Side-chain substitutions in a minibinder against a Gimesia protein

The target was the carboxypeptidase regulatory-like domain-containing protein from Gimesia, possibly a single domain of it.

Target sequence: MIRSGLFIGLLSLVLSGCGTQLGDEPSRRVVQGTVIYEEAPITDGLIRFTPLGEQGGPASSAYIKNGTFIIDHKGGVPLGKHRVQVEAYRPVDKKVEDSPMDDGPSTEQYLPDEWNSASTLEIQIEAGQEPHKHEFNLKK

Starting binder sequence: QFTEEEEEVIDLIYQIREYFFRSGGPDEDSLYELRFRIRRIMRAHNIDDDDFDDYVEELIEEIAAAAQ

This is the structural model for those sequences.
Amino acid sequence: MIRSGLFIGLLSLVLSGCGTQLGDEPSRRVVQGTVIYEEAPITDGLIRFTPLGEQGGPASSAYIKNGTFIIDHKGGVPLGKHRVQVEAYRPVDKKVEDSPMDDGPSTEQYLPDEWNSASTLEIQIEAGQEPHKHEFNLKK
Amino acid sequence: QFTEEEEEVIDLIYQIREYFFRSGGPDEDSLYELRFRIRRIMRAHNIDDDDFDDYVEELIEEIAAAAQ
Repeated sequence: MIRSGLFIGLLSLVLSGCGTQLGDEPSRRVVQGTVIYEEAPITDGLIRFTPLGEQGGPASSAYIKNGTFIIDHKGGVPLGKHRVQVEAYRPVDKKVEDSPMDDGPSTEQYLPDEWNSASTLEIQIEAGQEPHKHEFNLKK
Repeated sequence: QFTEEEEEVIDLIYQIREYFFRSGGPDEDSLYELRFRIRRIMRAHNIDDDDFDDYVEELIEEIAAAAQ
């Protein structure tokens, strides 16, 4: 009687753990929110969260579309304090026809450096089941 | 094979690609803009890895070919 032994083929699904690190993986939280610059939503931009804690970890980034963003891949942003950097893009003027730099990009980054390369903006990501929601109100 | 920083850049490339393809696919200007933004992101992540740089160029070319 060998039919019962062949049902062990269903055990191959028990190896689902092979692709996943179980147990004490670093906790993460989905982060979403809005980004406003000078009272207007950033329609086209990038936001980046860089861990500041001793544990470190990778930066988490998302595209900003119509003033909103979400970071949910890999379960979101690692818990802890992060430095926040924001870039925003707008179309360049309808080109200067005499410009020899006609092959430059079609958009330009327009936020002051204090929101990106010189940013001191920080956020604390705490544990929780619901997405961490935040409104970034940038000025200058 | 790639570092965690490099994997974040790859995910972001796919996010930006979806934005650019909404209007019926990329044209030459939008592909140039994609390259520009990716280079800025790699610099901001301190990625100095020639193998990854080659991979990104191949990925961008595959994106362009798929859009036709």

All structures and outcomes here were computed, so each change in binding is a prediction rather than a measurement.

The first design, E33V, scored below the starting binder, which served as the reference. Binder Glu33, on helix 2, had hydrogen-bonded to target Thr107 and the backbone of Ser106. Valine's side chain cannot make such bonds, a plausible cost, although the new complex was too uncertain to interpret.

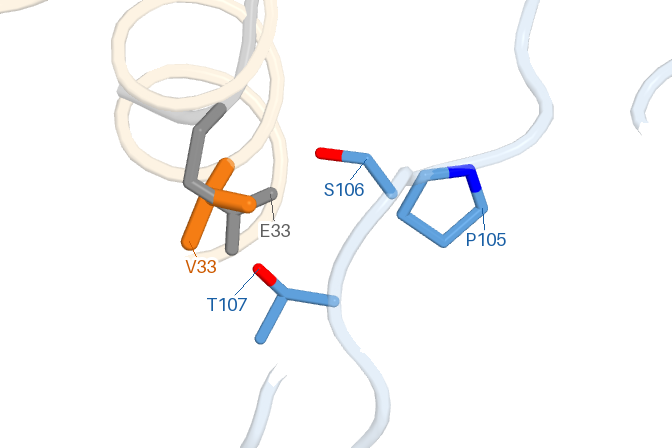
E33V beside target Pro105, Ser106 and Thr107, with the old side chain gray, the new one orange and target residues blue. Throughout, dashed lines are the polar contacts of just the one model drawn; only those that persist from model to model count as bonds in the text.

E8H, on helix 1, ranked about level with the reference and was not kept. Binder Glu8 had hydrogen-bonded to target His73 and formed a salt bridge with Lys74. Histidine lost both but rested against target Ser60 and His73. A new salt bridge from binder Glu4 to target Arg28 may have compensated.

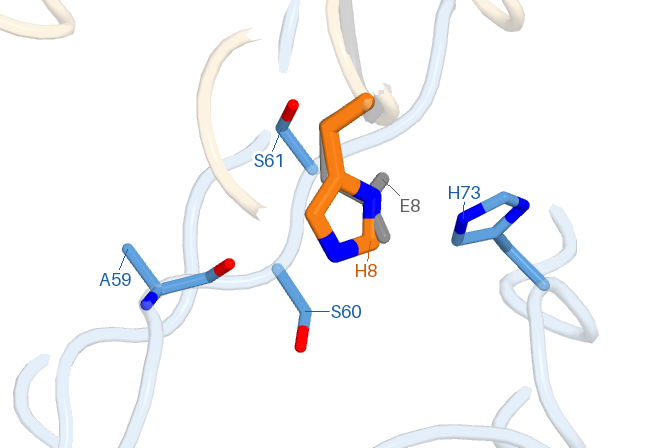
E8H near target Ala59, Ser60, Ser61 and His73, with the old binder overlaid on the new pose.

With Q15L+F36Y, predicted binding was weaker. Binder Gln15 had hydrogen-bonded to the backbone of target Tyr63, while binder Phe36 lay against target Pro105. The pair removed a polar amide and added a hydroxyl, but no reliable arrangement of the complex emerged, and neither substitution could be blamed separately.

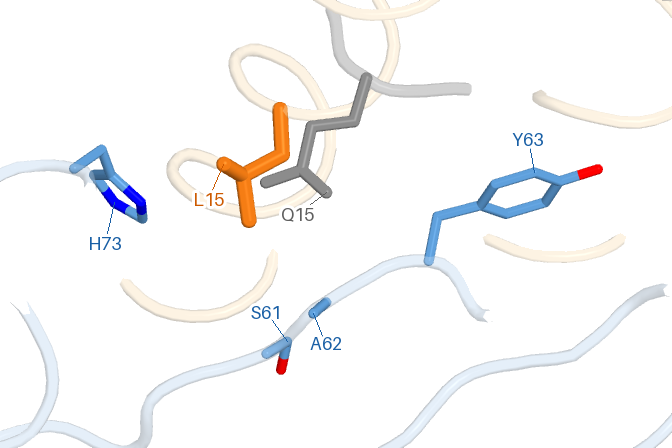
Q15L with target Ser61, Ala62, Tyr63 and His73.

D11H+E28R scored above the reference and replaced it. Binder Asp11 had simply touched target His73, whereas histidine, whose ring can donate or accept a hydrogen bond, also bonded to it. Binder position 28 had no lasting target contact before or after. The new bond was a plausible explanation, but the substitutions were not tested apart.

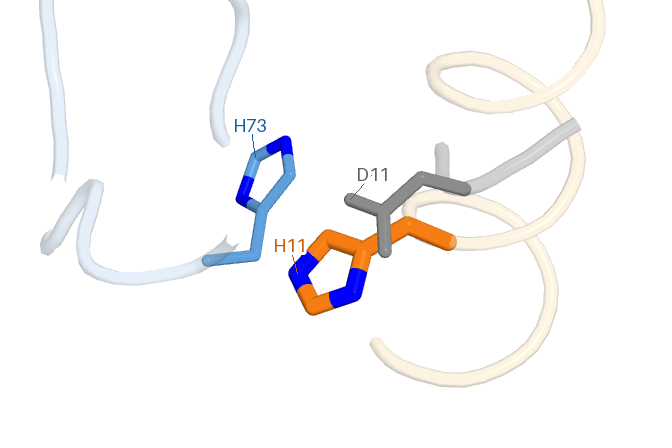
D11H next to target His73.

H11F ranked far lower. Phenylalanine kept an aromatic ring but lacked the nitrogens that let binder His11 hydrogen-bond to target His73. This suggested that polarity mattered more than a ring here, though the binder could not be placed with confidence.

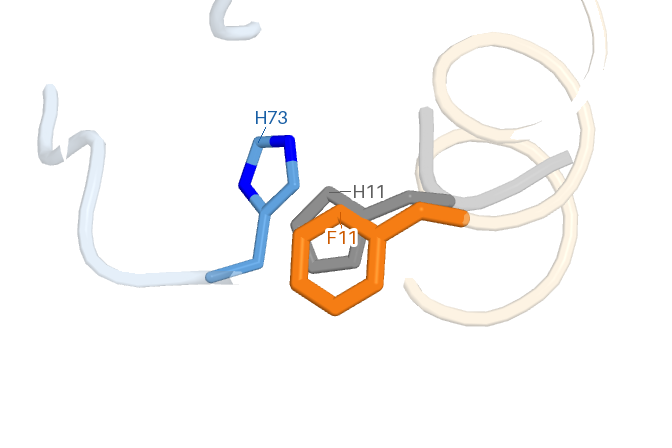
H11F beside target His73, with the variant overlaid on the earlier design's pose.

R37K+A44I left predicted binding about unchanged, and the reference stood. Like binder Arg37, the positively charged lysine paired with target Asp44, and it added a hydrogen bond to Tyr63. Binder Ile44 kept alanine's backbone bond to target Arg48 and reached Gln85 and Glu87. These extra contacts brought no net gain.

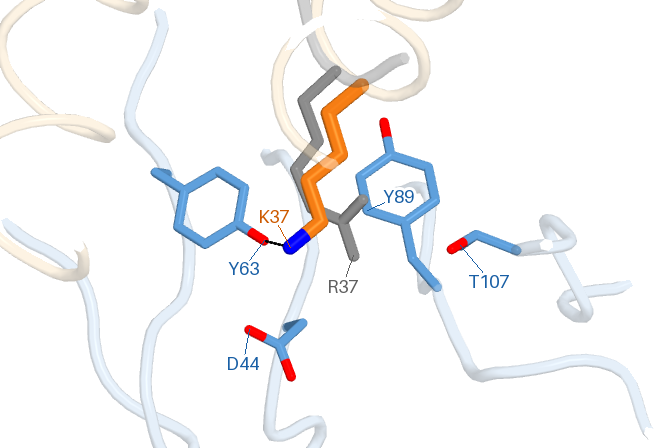
R37K among target Asp44, Tyr63, Tyr89 and Thr107.

Q15D scored about the same as the reference and was set aside. Binder Gln15 had leaned on target Tyr63 and bonded to its backbone, while the shorter aspartate made no consistent contact. That bond appeared dispensable, or small adjustments along helix 2 offset its loss.

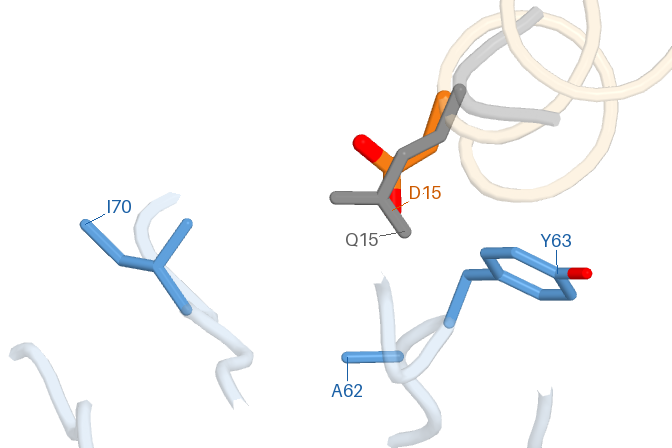
Q15D near target Ala62, Tyr63 and Ile70.

A44F was superior by the score and became the reference. The binder's backbone bond to target Arg48 remained, and the phenyl ring now lay against target Leu46, Arg48, Gln85 and Glu87. Even charged side chains offer nonpolar carbon along their stems, so the ring probably covered surface that alanine could not reach. Nearby, binder Arg40 exchanged its salt bridge with target Glu87 for hydrogen bonds to Thr107.

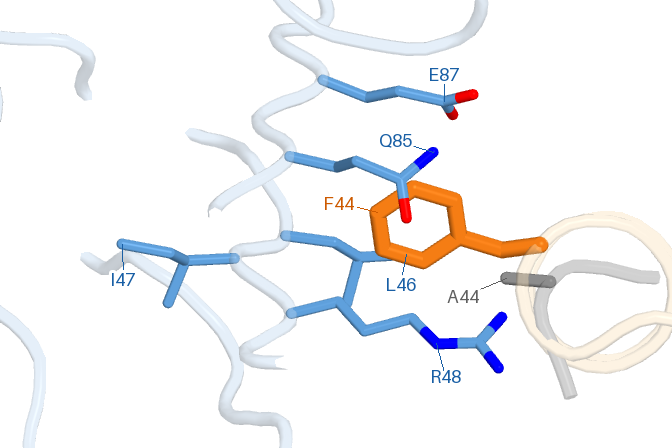
A44F with target Leu46, Ile47, Arg48, Gln85 and Glu87.

Y32H made little difference to the ranking and was not adopted. Histidine reproduced the hydrogen bonds from binder Tyr32 to the backbone of target Asp103 and Gly104, and also settled against Asp103. Either residue seemed acceptable beside this loop.

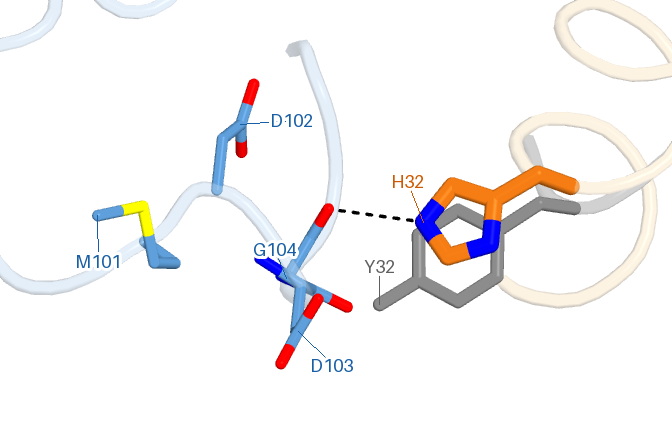
Y32H alongside target Met101, Asp102, Asp103 and Gly104.

For R37V, predicted binding was about equal, so arginine stayed. Binder Arg37 had held a salt bridge with target Asp44 and a hydrogen bond to Tyr63. Valine instead nestled against target Tyr63 and Tyr89, suggesting that nonpolar contact could stand in for the charge pair.

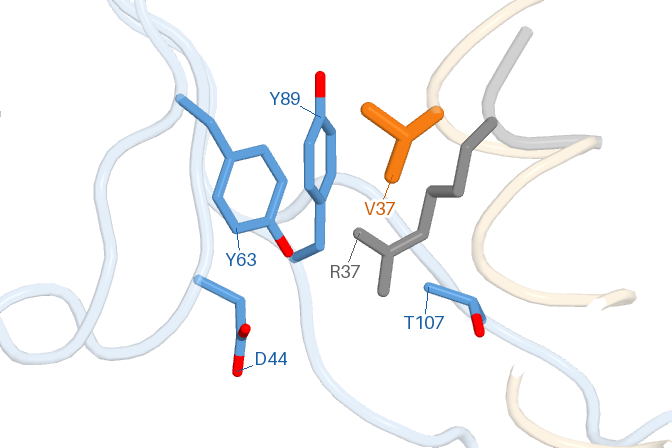
R37V near target Asp44, Tyr63, Tyr89 and Thr107.

E33R+R40F was expected to hurt binding. Binder Arg33 lost glutamate's hydrogen bonds to target Ser106 and Thr107 and found no regular partner. Binder Phe40 touched target Tyr89 and Thr107 but could not replace arginine's bonds to Thr107. Both substitutions stripped polar links from the same stretch, so either could have been responsible.

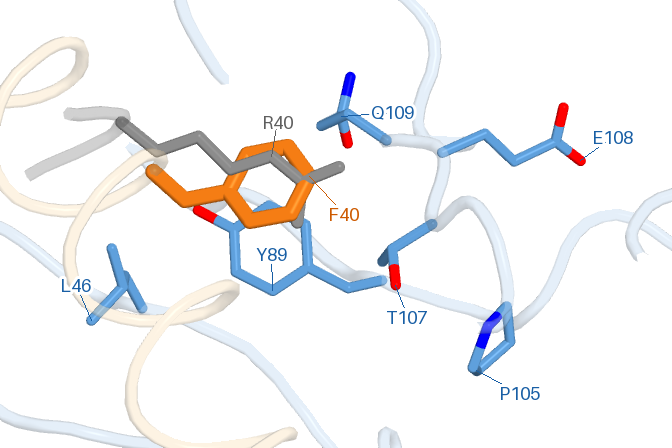
R40F with target residues including Leu46, Tyr89 and Thr107.

Y32A+H45N ranked higher, and both substitutions were carried forward. Binder Ala32 gave up the bonds to the backbone of target Asp103 and Gly104. Binder His45 had rested on target Arg48 and hydrogen-bonded to Ser61, whereas asparagine bonded to both. Its compact amide, a donor and acceptor at once, may have suited that spot, though the credit could not be divided.

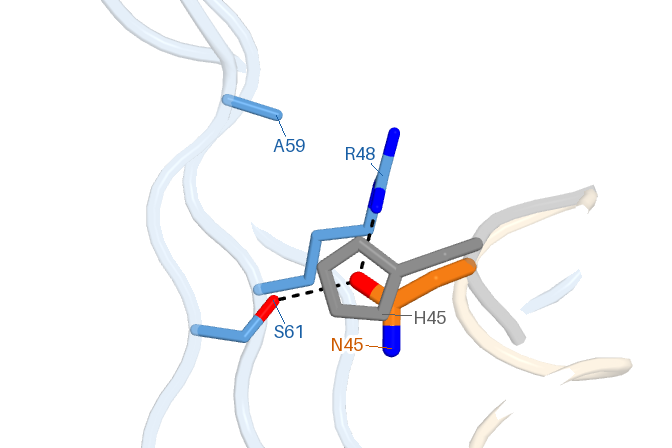
H45N beside target Arg48, Ala59 and Ser61.

With Y14G, predicted binding was stronger, making this design the reference. Neither tyrosine nor glycine at binder position 14 engaged the target persistently. Along the same helix, binder Glu8 gained contact with target Ser60, and binder Gln15 with target Tyr63. Glycine usually destabilizes helices, and these indirect changes did not clearly explain the result.

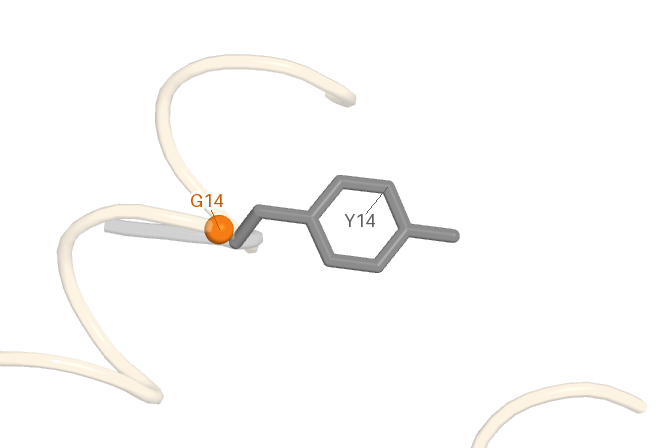
Y14G, with no target residue close enough to draw.

R40Q scored far below the reference. Like binder Arg40, glutamine lay against target Tyr89, but the hydrogen bond to Thr107 disappeared. Binder Phe20 also lost its contact with target Tyr63, and binder Arg37 its bond to that residue. Arginine's longer reach probably let it serve Tyr89 and Thr107 together.

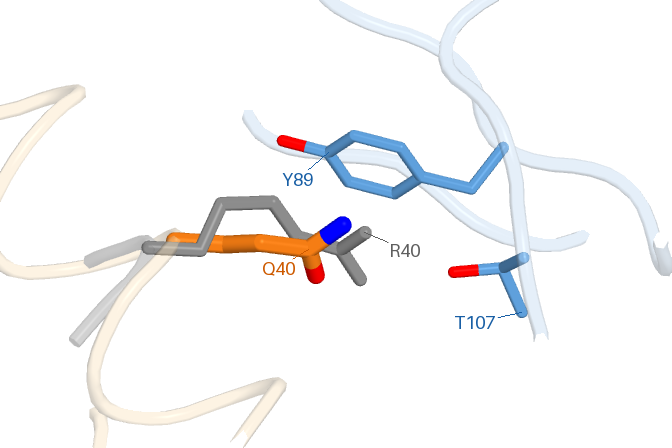
R40Q next to target Tyr89 and Thr107.

E7D+N45L was greatly inferior by the score. Binder Asp7 preserved the salt bridge with target Lys74, but binder Leu45 only grazed target Arg48 and Ser61, where asparagine had hydrogen-bonded. The bond from binder Arg40 to target Thr107 went too. A nonpolar group at the polar position 45 was the likelier cause, although it was not isolated.

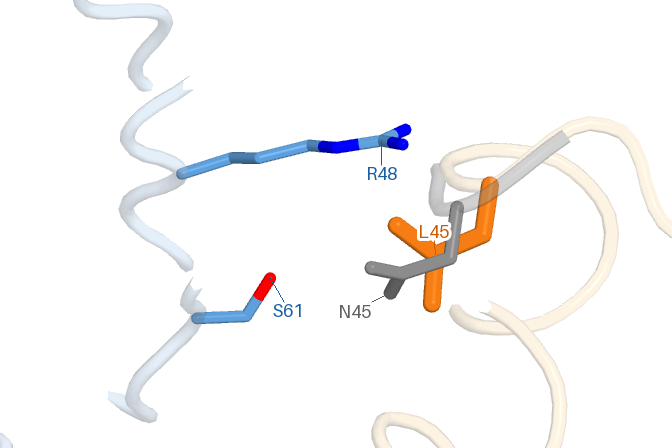
N45L beside target Arg48 and Ser61.

R37I+F44W ranked lower. Binder Ile37 traded arginine's polar interactions for contact with target Leu46, Tyr63 and Tyr89. Binder Trp44 lost target Ile47 but reached Val86 and hydrogen-bonded to Glu87. The binder also shifted, leaving its Glu33 near the likewise negative target Asp44. That displacement may have outweighed the gains, whichever substitution caused it.

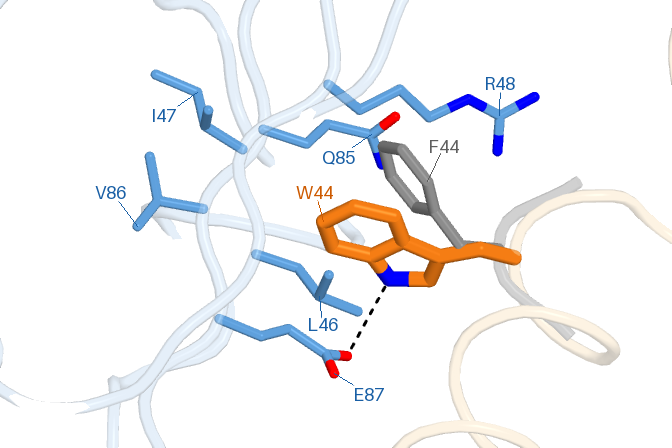
F44W among target Leu46, Ile47, Arg48, Gln85, Val86 and Glu87, with the old binder overlaid on the new pose.

For I16L+R40Q, predicted binding was weaker. Binder Leu16 sat against target Tyr63 as isoleucine had, while binder Gln40 again kept target Tyr89 and lost the bond to Thr107. Binder Glu8 and Gln15 also lost their bonds to the target backbone. Since R40Q alone had scored poorly, it probably accounted for the decline.

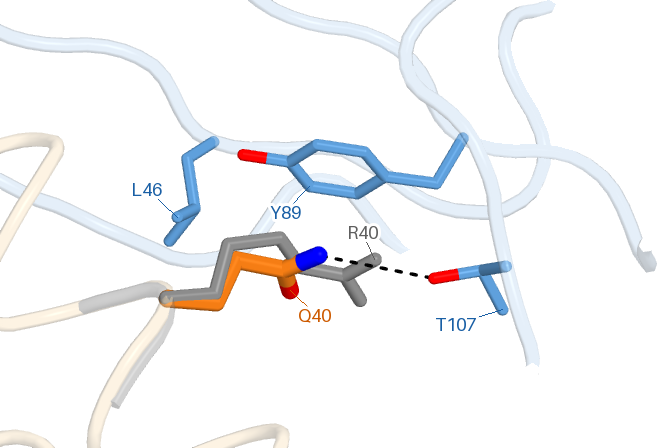
R40Q near target Leu46, Tyr89 and Thr107, with the old binder overlaid on the new pose.

F36Y on its own was expected to hurt binding greatly. Tyrosine still met target Pro105, and binder Glu33 even gained hydrogen bonds, but binder Glu8, Phe20 and Arg40 lost their packing with target Ser60, Tyr63 and Tyr89, respectively. The added hydroxyl may have disturbed the fit, though the contacts did not fully explain so large a drop.

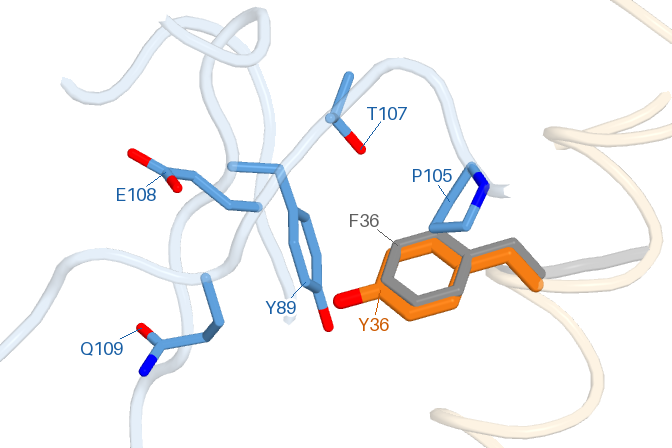
F36Y with target residues including Tyr89, Pro105 and Thr107, with the old binder overlaid on the new pose.

The best design overall carried D11H+Y14G+E28R+Y32A+A44F+H45N. It ranked far higher than the starting binder, and its interface was predicted with confidence.

Final binder sequence: QFTEEEEEVIHLIGQIREYFFRSGGPDRDSLAELRFRIRRIMRFNNIDDDDFDDYVEELIEEIAAAAQ

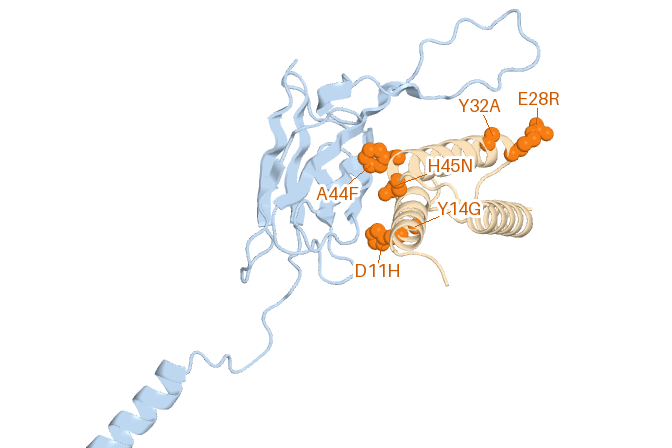
The whole final complex, with the target pale blue, the binder pale orange and side chains that differ from the start as orange spheres.

On the binder's helix 2, the predictions favored Phe44 over the target patch of Leu46, Ile47, Arg48, Gln85 and Glu87, and Arg40 spanning target Tyr89 and Thr107. They also favored binder Phe36 against target Pro105, and a hydrogen-bonding binder Glu33 near target Ser106. A small polar residue at binder position 45, bonding to target Arg48 and Ser61, was supported only by paired substitutions.

On helix 1, the favored design placed a polar His11 against target His73, acidic residues near target Lys74, Leu12 on target Leu46, and nonpolar and aromatic side chains around target Tyr63. Glycine was preferred to tyrosine at binder position 14 for unclear reasons. Binder positions 8, 15, 32 and 37 each tolerated the single substitution tried.

The predictions argued against Phe11, Val33, Tyr36 and Gln40 in the binder and, less directly, against Leu45. Above all, they favored covering the target's strands around Leu46 while preserving hydrogen bonds to its Arg48, Ser61, His73 and Thr107.